Engineer: The target is a protein adenylyltransferase: MKKSLSDIKEILKKHEEELKEKYKIKEIGIFGSYLRGEAKESSDVDILVEFRPDAKISLLDFVELENYLSELLGVKVDLVERSALKQRIGKQILNEVIYL

The starting minibinder is: SSRILSDKQVRNVIQAFKHLARVLSPEMQKGLRDALEKAGREKRALAKAFAEIGLAMINAKKLFTENGISEEAARFAGRQALRFAEDLLAQ

Computed backbone of the complex, before any changes:
């Protein structure tokens, strides 16, 4: 069963404090095809995350967060760390992202 | 505490590689991929590959001029890779 952008926002908002505390998240937001209304049945949900400066995140922690979000939302999540954004494309993403 | 990764652990490595690829130059991506292919499922060899790429990311200024990624972002991702190497050996 596919969820709407509104459903995804509601679920993330409900768990926002827990996510930010557990994973030392500064900001978390939605971007990409779901935001632009271009999502297909097979589309991943694109989520942008920025960790607090003091966060000591391993790639395993990141993978586990991505998997947890996928389970929570019931749809495959493509998790992107803000600092991994390329210069030009990153500006486009940052202009469109909806933060919680 | 096997010295060979389970199927789930292999999927974690693949996901970790995809994350790092966003910040790696094409040359570093190929180098890491080749090292991972040589390592197969062997934990020590995989950990060594991620540790080596992590150290290269922390020390290499070339990443910024070629990929448009800040030095801070490269160092952060490099530390993530080093921590992952530790995780692989601890599993």
């Amino acid at each position: 069963m596919k969820k709407s952008l509104s459903d995804i926002k509601e679920i993330l908002k409900k768990h926002e404090e827990e996510l930010k505390e557990k994973y030392k998240i500064k900001e978390i937001g939605i971007f990409g095809s779901y935001l632009r209304g271009e999502a297909k049945e097979s589309s991943d949900v694109d989520i942008l995350v920025e960790f607090r400066p003091d966060a000591k995140i391993s790639l395993l922690d990141f993978v586990e967060l991505e998997n947890y979000l996928s389970e929570l939302l019931g749809v495959k999540v493509d998790l992107v760390e803000r600092s991994a954004l390329k210069q030009r494309i990153g500006k486009q993403i940052l202009n469109e992202v909806i933060y919680l | 505490s096997s010295r060979i990764l389970s199927d789930k652990q292999v999927r974690n490595v693949i996901q970790a590689f995809k994350h790092l690829a966003r910040v790696l130059s094409p040359e570093m991506q190929k180098g890491l991929r080749d090292a991972l292919e040589k390592a197969g499922r062997e934990k020590r060899a995989l950990a060594k590959a991620f540790a080596e790429i992590g150290l290269a990311m922390i020390n290499a200024k070339k990443l910024f001029t070629e990929n448009g990624i800040s030095e801070e972002a490269a160092r952060f991702a490099g530390r993530q890779a080093l921590r992952f190497a530790e995780d692989l050996l601890a599993q």

Analyst: All structures and effects on binding discussed here are computed, not measured.

Engineer: The first mutant combines H19M, N67V and F76V. Binder H19 rests against target F62, N67 grazes target K86, and F76 meets target F51. What happens?

Analyst: Predicted affinity falls, and no reliable bound pose emerges. Losing aromatic packing may matter, but the edits' effects cannot be separated here.

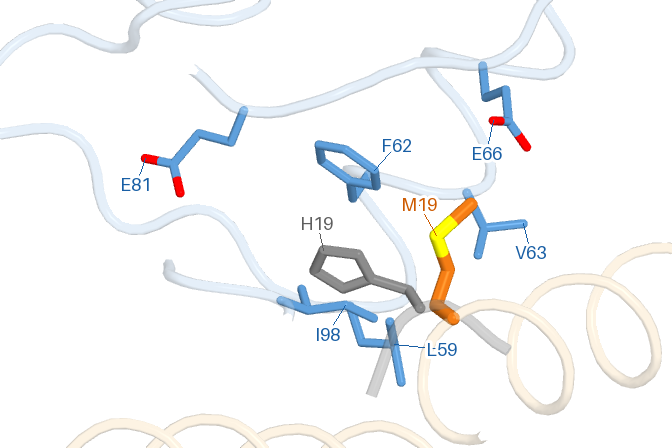
H19M, with the old side chain gray, the new one orange, and target residues including F62 and E66 blue. Dashes in these pictures mark polar contacts in a single prediction; some don't hold up in repeat predictions, and the text doesn't count them.

Engineer: What about L20H, V23M and F50Y? Binder L20 and F50 both touch target L59, while V23 touches target A84.

Analyst: This is a poorer predicted binder, with uncertain placement. Adding polar groups around the target's hydrophobic L59 could be the cost, though the longer methionine may contribute.

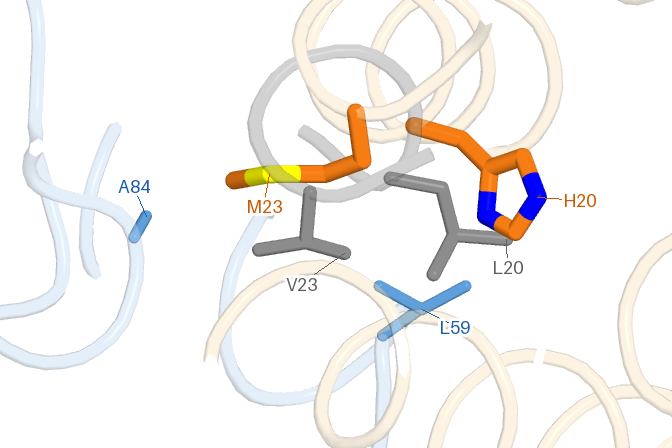
V23M and L20H, with target L59 and A84.

Engineer: Next are Q15V, Q80L and R83Y. Binder Q15 touches target V63 and hydrogen-bonds to target E66 and N67. Q80 lies against target S58 and L59, bonding backbone to backbone with the latter, and R83 meets target K56 and S58.

Analyst: The mutant comes out behind in the prediction, without a dependable pose. Valine cannot make glutamine's side-chain hydrogen bonds, one possible cause among these edits.

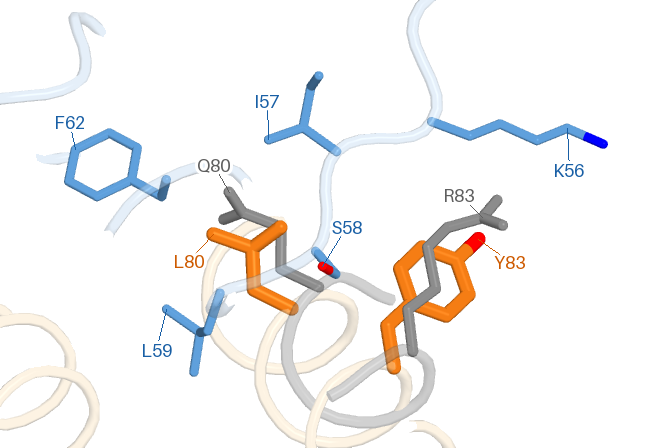
Q80L and R83Y, with target K56, S58 and L59.

Engineer: And H19N alone, replacing the ring beside target F62?

Analyst: It is predicted to be deleterious, so the starting design remains the parent. The new contacts are unclear, but asparagine may be too short to reproduce histidine's packing.

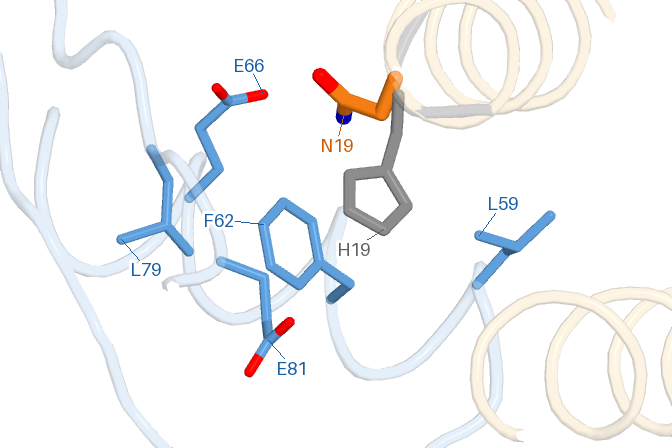
H19N overlaid on the parent's pose, with target F62 and E66.

Engineer: How does A77H fare? This alanine in binder helix 5 has no consistent target contact.

Analyst: Predicted affinity rises, and this becomes the parent. Histidine reaches target E81 and A84 and hydrogen-bonds to target S83. Its polar ring apparently fills space that alanine leaves unused.

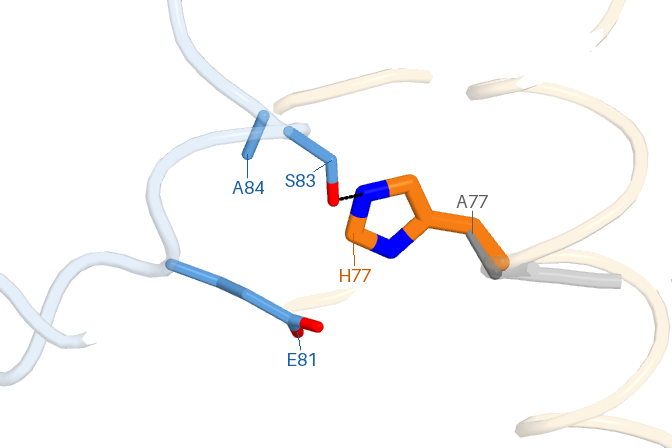
A77H, with target E81, S83 and A84.

Engineer: In this parent, binder H19 touches target F62 and also hydrogen-bonds to target E66. What does H19Y do?

Analyst: Predicted affinity falls sharply, and the binder cannot be placed with confidence. Tyrosine is aromatic and can donate a hydrogen bond, so its greater length may be the problem.

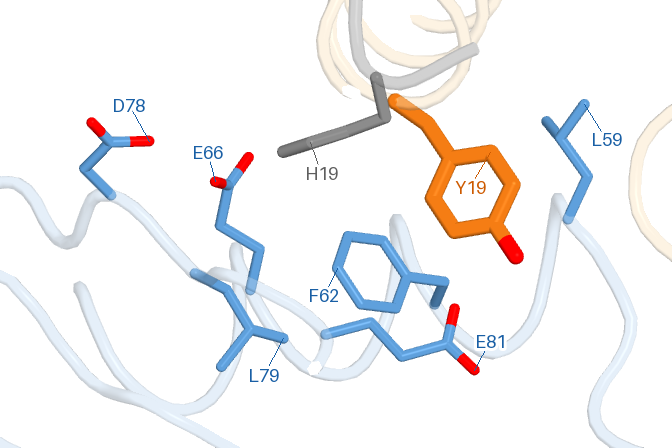
H19Y, with target residues including F62 and E66.

Engineer: What about R79K, at a helix 5 position with no regular target partner?

Analyst: It is predicted to be neutral and is not kept. Lysine also makes no lasting contact, and it preserves the charge, which probably explains the tolerance.

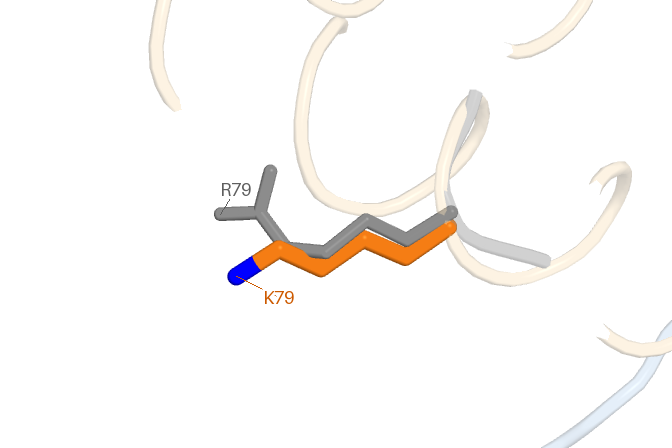
R79K, with no target residue close enough to draw.

Engineer: Now take L20W, I69Y and F84D. Binder L20 contacts target L59, loop residue I69 contacts target K86, and F84 covers target L59 and L60.

Analyst: The mutant is a far poorer predicted binder, with no trustworthy pose. Aspartate would put a charge against two leucines, and tryptophan might crowd the same patch, but no edit is isolated.

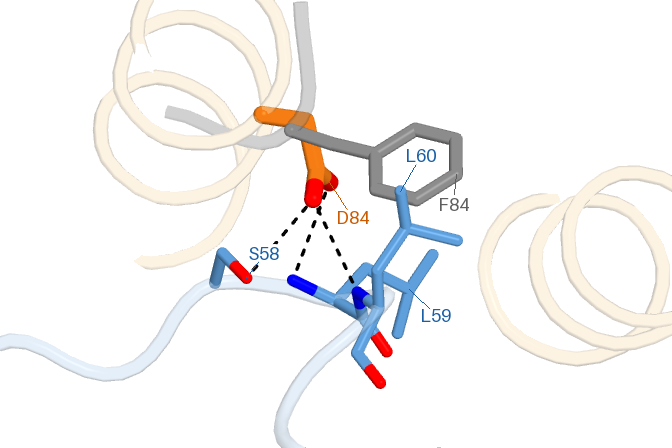
F84D, with target S58, L59 and L60.

Engineer: And D87M? This helix 5 aspartate hydrogen-bonds to target S58 and sits against target L60.

Analyst: Predicted affinity is much lower, and the bound arrangement is unresolved. Methionine might suit a neighboring leucine, but it probably cannot replace the hydrogen bond to serine.

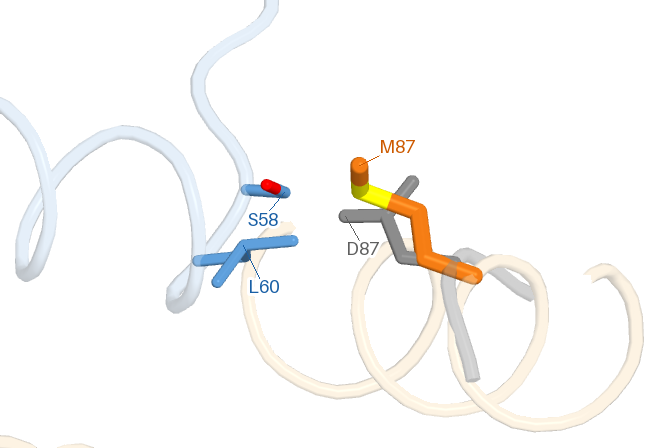
D87M, with target S58 and L60.

Engineer: K18V changes a helix 1 lysine that only brushes target E66 and D78. What follows?

Analyst: It comes out far behind in the prediction and lacks a reliable pose. Such light contacts do not explain the loss. Lysine may attract those acidic residues at a distance, and valine is also less favorable in a helix.

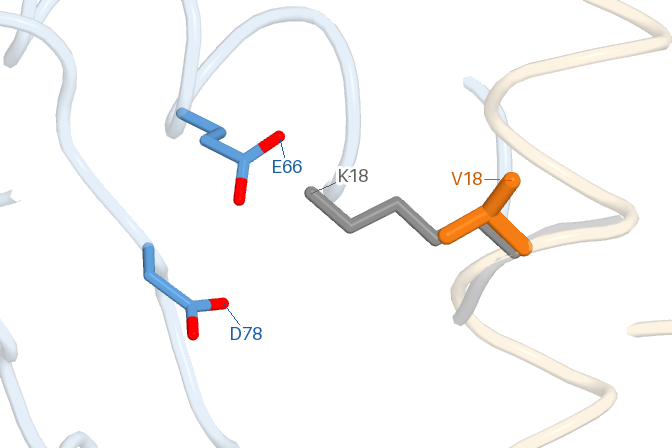
K18V, with target E66 and D78.

Engineer: What of Q80M? In the parent, this helix 5 glutamine leans on target L59, and their backbones share a hydrogen bond.

Analyst: Predicted affinity rises greatly, and Q80M joins A77H in the parent. Methionine keeps the backbone bond and nestles against target I57, S58, L59 and F62. A flexible nonpolar chain seems to suit this largely hydrophobic site. Elsewhere, binder E72 gains contact with target S83, while binder V23 loses target A84 and binder H77 loses its bond to S83.

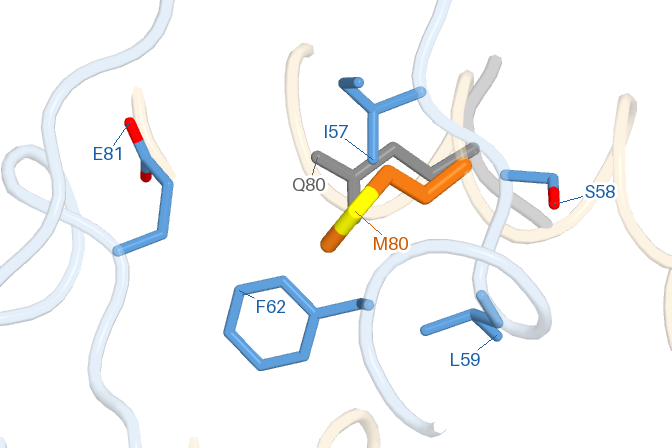
Q80M, with target I57, S58, L59 and F62.

Engineer: How about H19M by itself, replacing the histidine that engages target F62 and E66?

Analyst: It is predicted to be strongly deleterious. Methionine touches target F62 and V63 but gives up the E66 hydrogen bond. Binder Q15 loses its bonds to target E66 and N67, and binder H77 leaves target E81. Binder R22 gains a salt bridge to E66, apparently too little to repair the polar network.

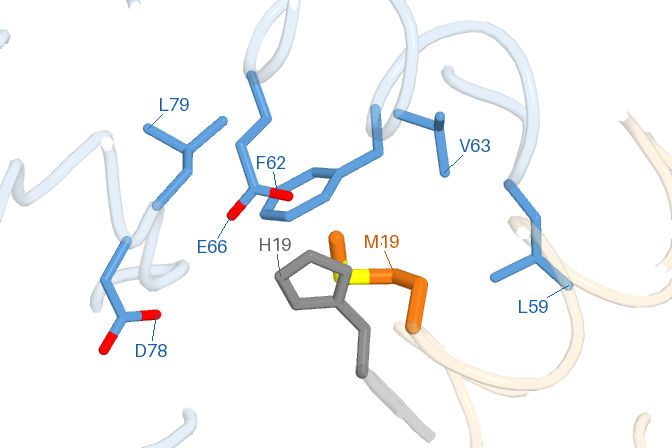
H19M, with target F62, V63 and E66.

Engineer: S70Y changes a binder loop serine that skims target S83. What is the result?

Analyst: Predicted affinity is essentially unchanged, so the parent stays. Tyrosine lies against target K86 and Q87, suggesting that added contact here need not bring added benefit.

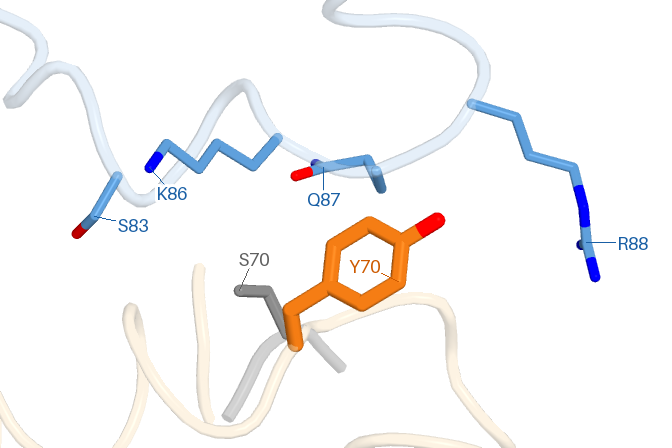
S70Y, with target S83, K86 and Q87.

Engineer: Consider S70D, H77W and M80Y together. Binder S70 is just within reach of target S83, H77 touches target E81, and M80 contacts target I57, S58, L59 and F62.

Analyst: Predicted affinity is lower. Aspartate finds no steady partner. Tryptophan spans target L59, F62, E81 and A84 and bonds to S83, while tyrosine keeps methionine's contacts except F62. Binder V23 regains target A84, but binder E72 loses target S83 and binder F76 loses target F51 and E81. The two bulky rings may displace their neighbors, though blame cannot be assigned to one edit.

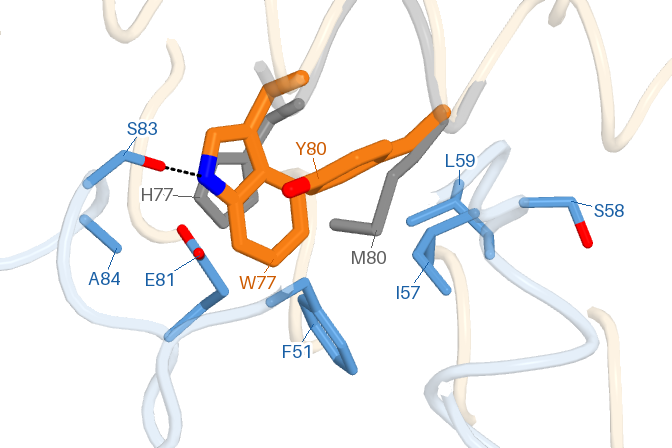
M80Y and H77W, with target residues including F51, L59 and E81.

Engineer: What about I14R, E52D and K61P, in binder helices 1, 3 and 4? None of the old residues consistently touches the target.

Analyst: The mutant comes out ahead in the prediction, and all three edits enter the parent. The new residues also lack steady target contacts, so direct interactions do not explain it. Binder V23 and I69 gain contact with target A84, and binder N67 gains a backbone hydrogen bond to target K86. Binder E72 and H77 lose their packing against target S83 and E81, respectively. A subtle shift of the helices is possible.

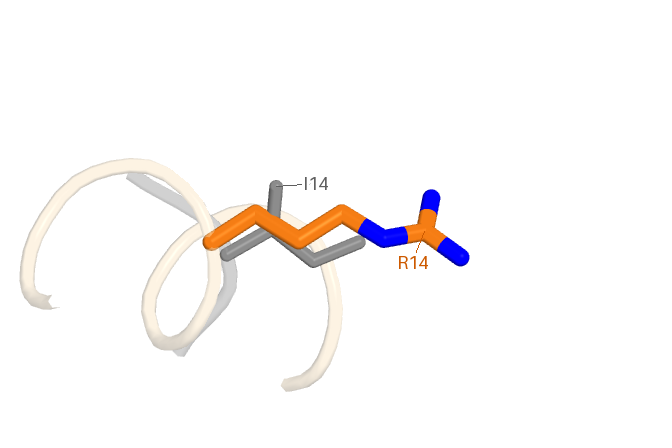
I14R, with no target residue close enough to draw.

Engineer: And R22Q? This helix 1 arginine forms a salt bridge with target D78 and backbone-mediated hydrogen bonds with target L79 and K86.

Analyst: The edit is predicted to be neutral and is not carried forward. Glutamine only grazes target V80 and K86. Arginine's interactions may bring little net gain because water competes for the same groups.

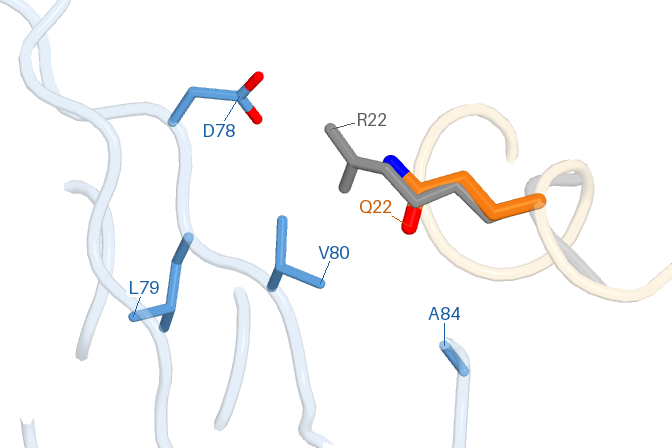
R22Q, with target D78, L79 and V80.

Engineer: Which design is best overall?

Analyst: The one carrying I14R, E52D, K61P, A77H and Q80M, a far better predicted binder than the start: SSRILSDKQVRNVRQAFKHLARVLSPEMQKGLRDALEKAGREKRALAKAFADIGLAMINAPKLFTENGISEEAARFHGRMALRFAEDLLAQ

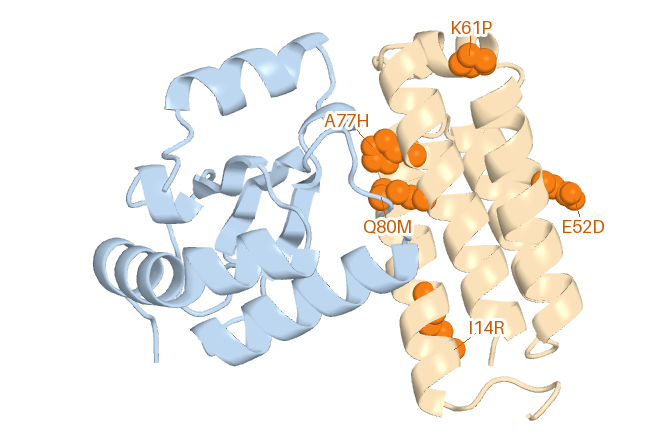
The final complex, with the target pale blue, the binder pale orange, and side chains that differ from the start as orange spheres.

Engineer: What does this target want from a binder?

Analyst: The predictions favor nonpolar packing around target L59, supplied by binder A16, L20, F50, M80 and F84, with the clearest evidence for methionine at 80. They also favor histidine at binder 77, which hydrogen-bonds to target E81 and S83 in the final design, and aspartate at binder 87 for target S58. Facing target E66, they favor the polar cluster of binder Q15, K18 and H19. Histidine at 19 seems to combine the right size with hydrogen bonding, as asparagine, tyrosine and methionine all lower predicted affinity.

Binder positions 22, 70 and 79 tolerate the single edits tried. The predictions argue against valine at 18 and methionine at 87. Less certainly, because those edits come in groups, they discourage charge or added polarity against the target's leucines, and larger rings at binder 77 and 80 together.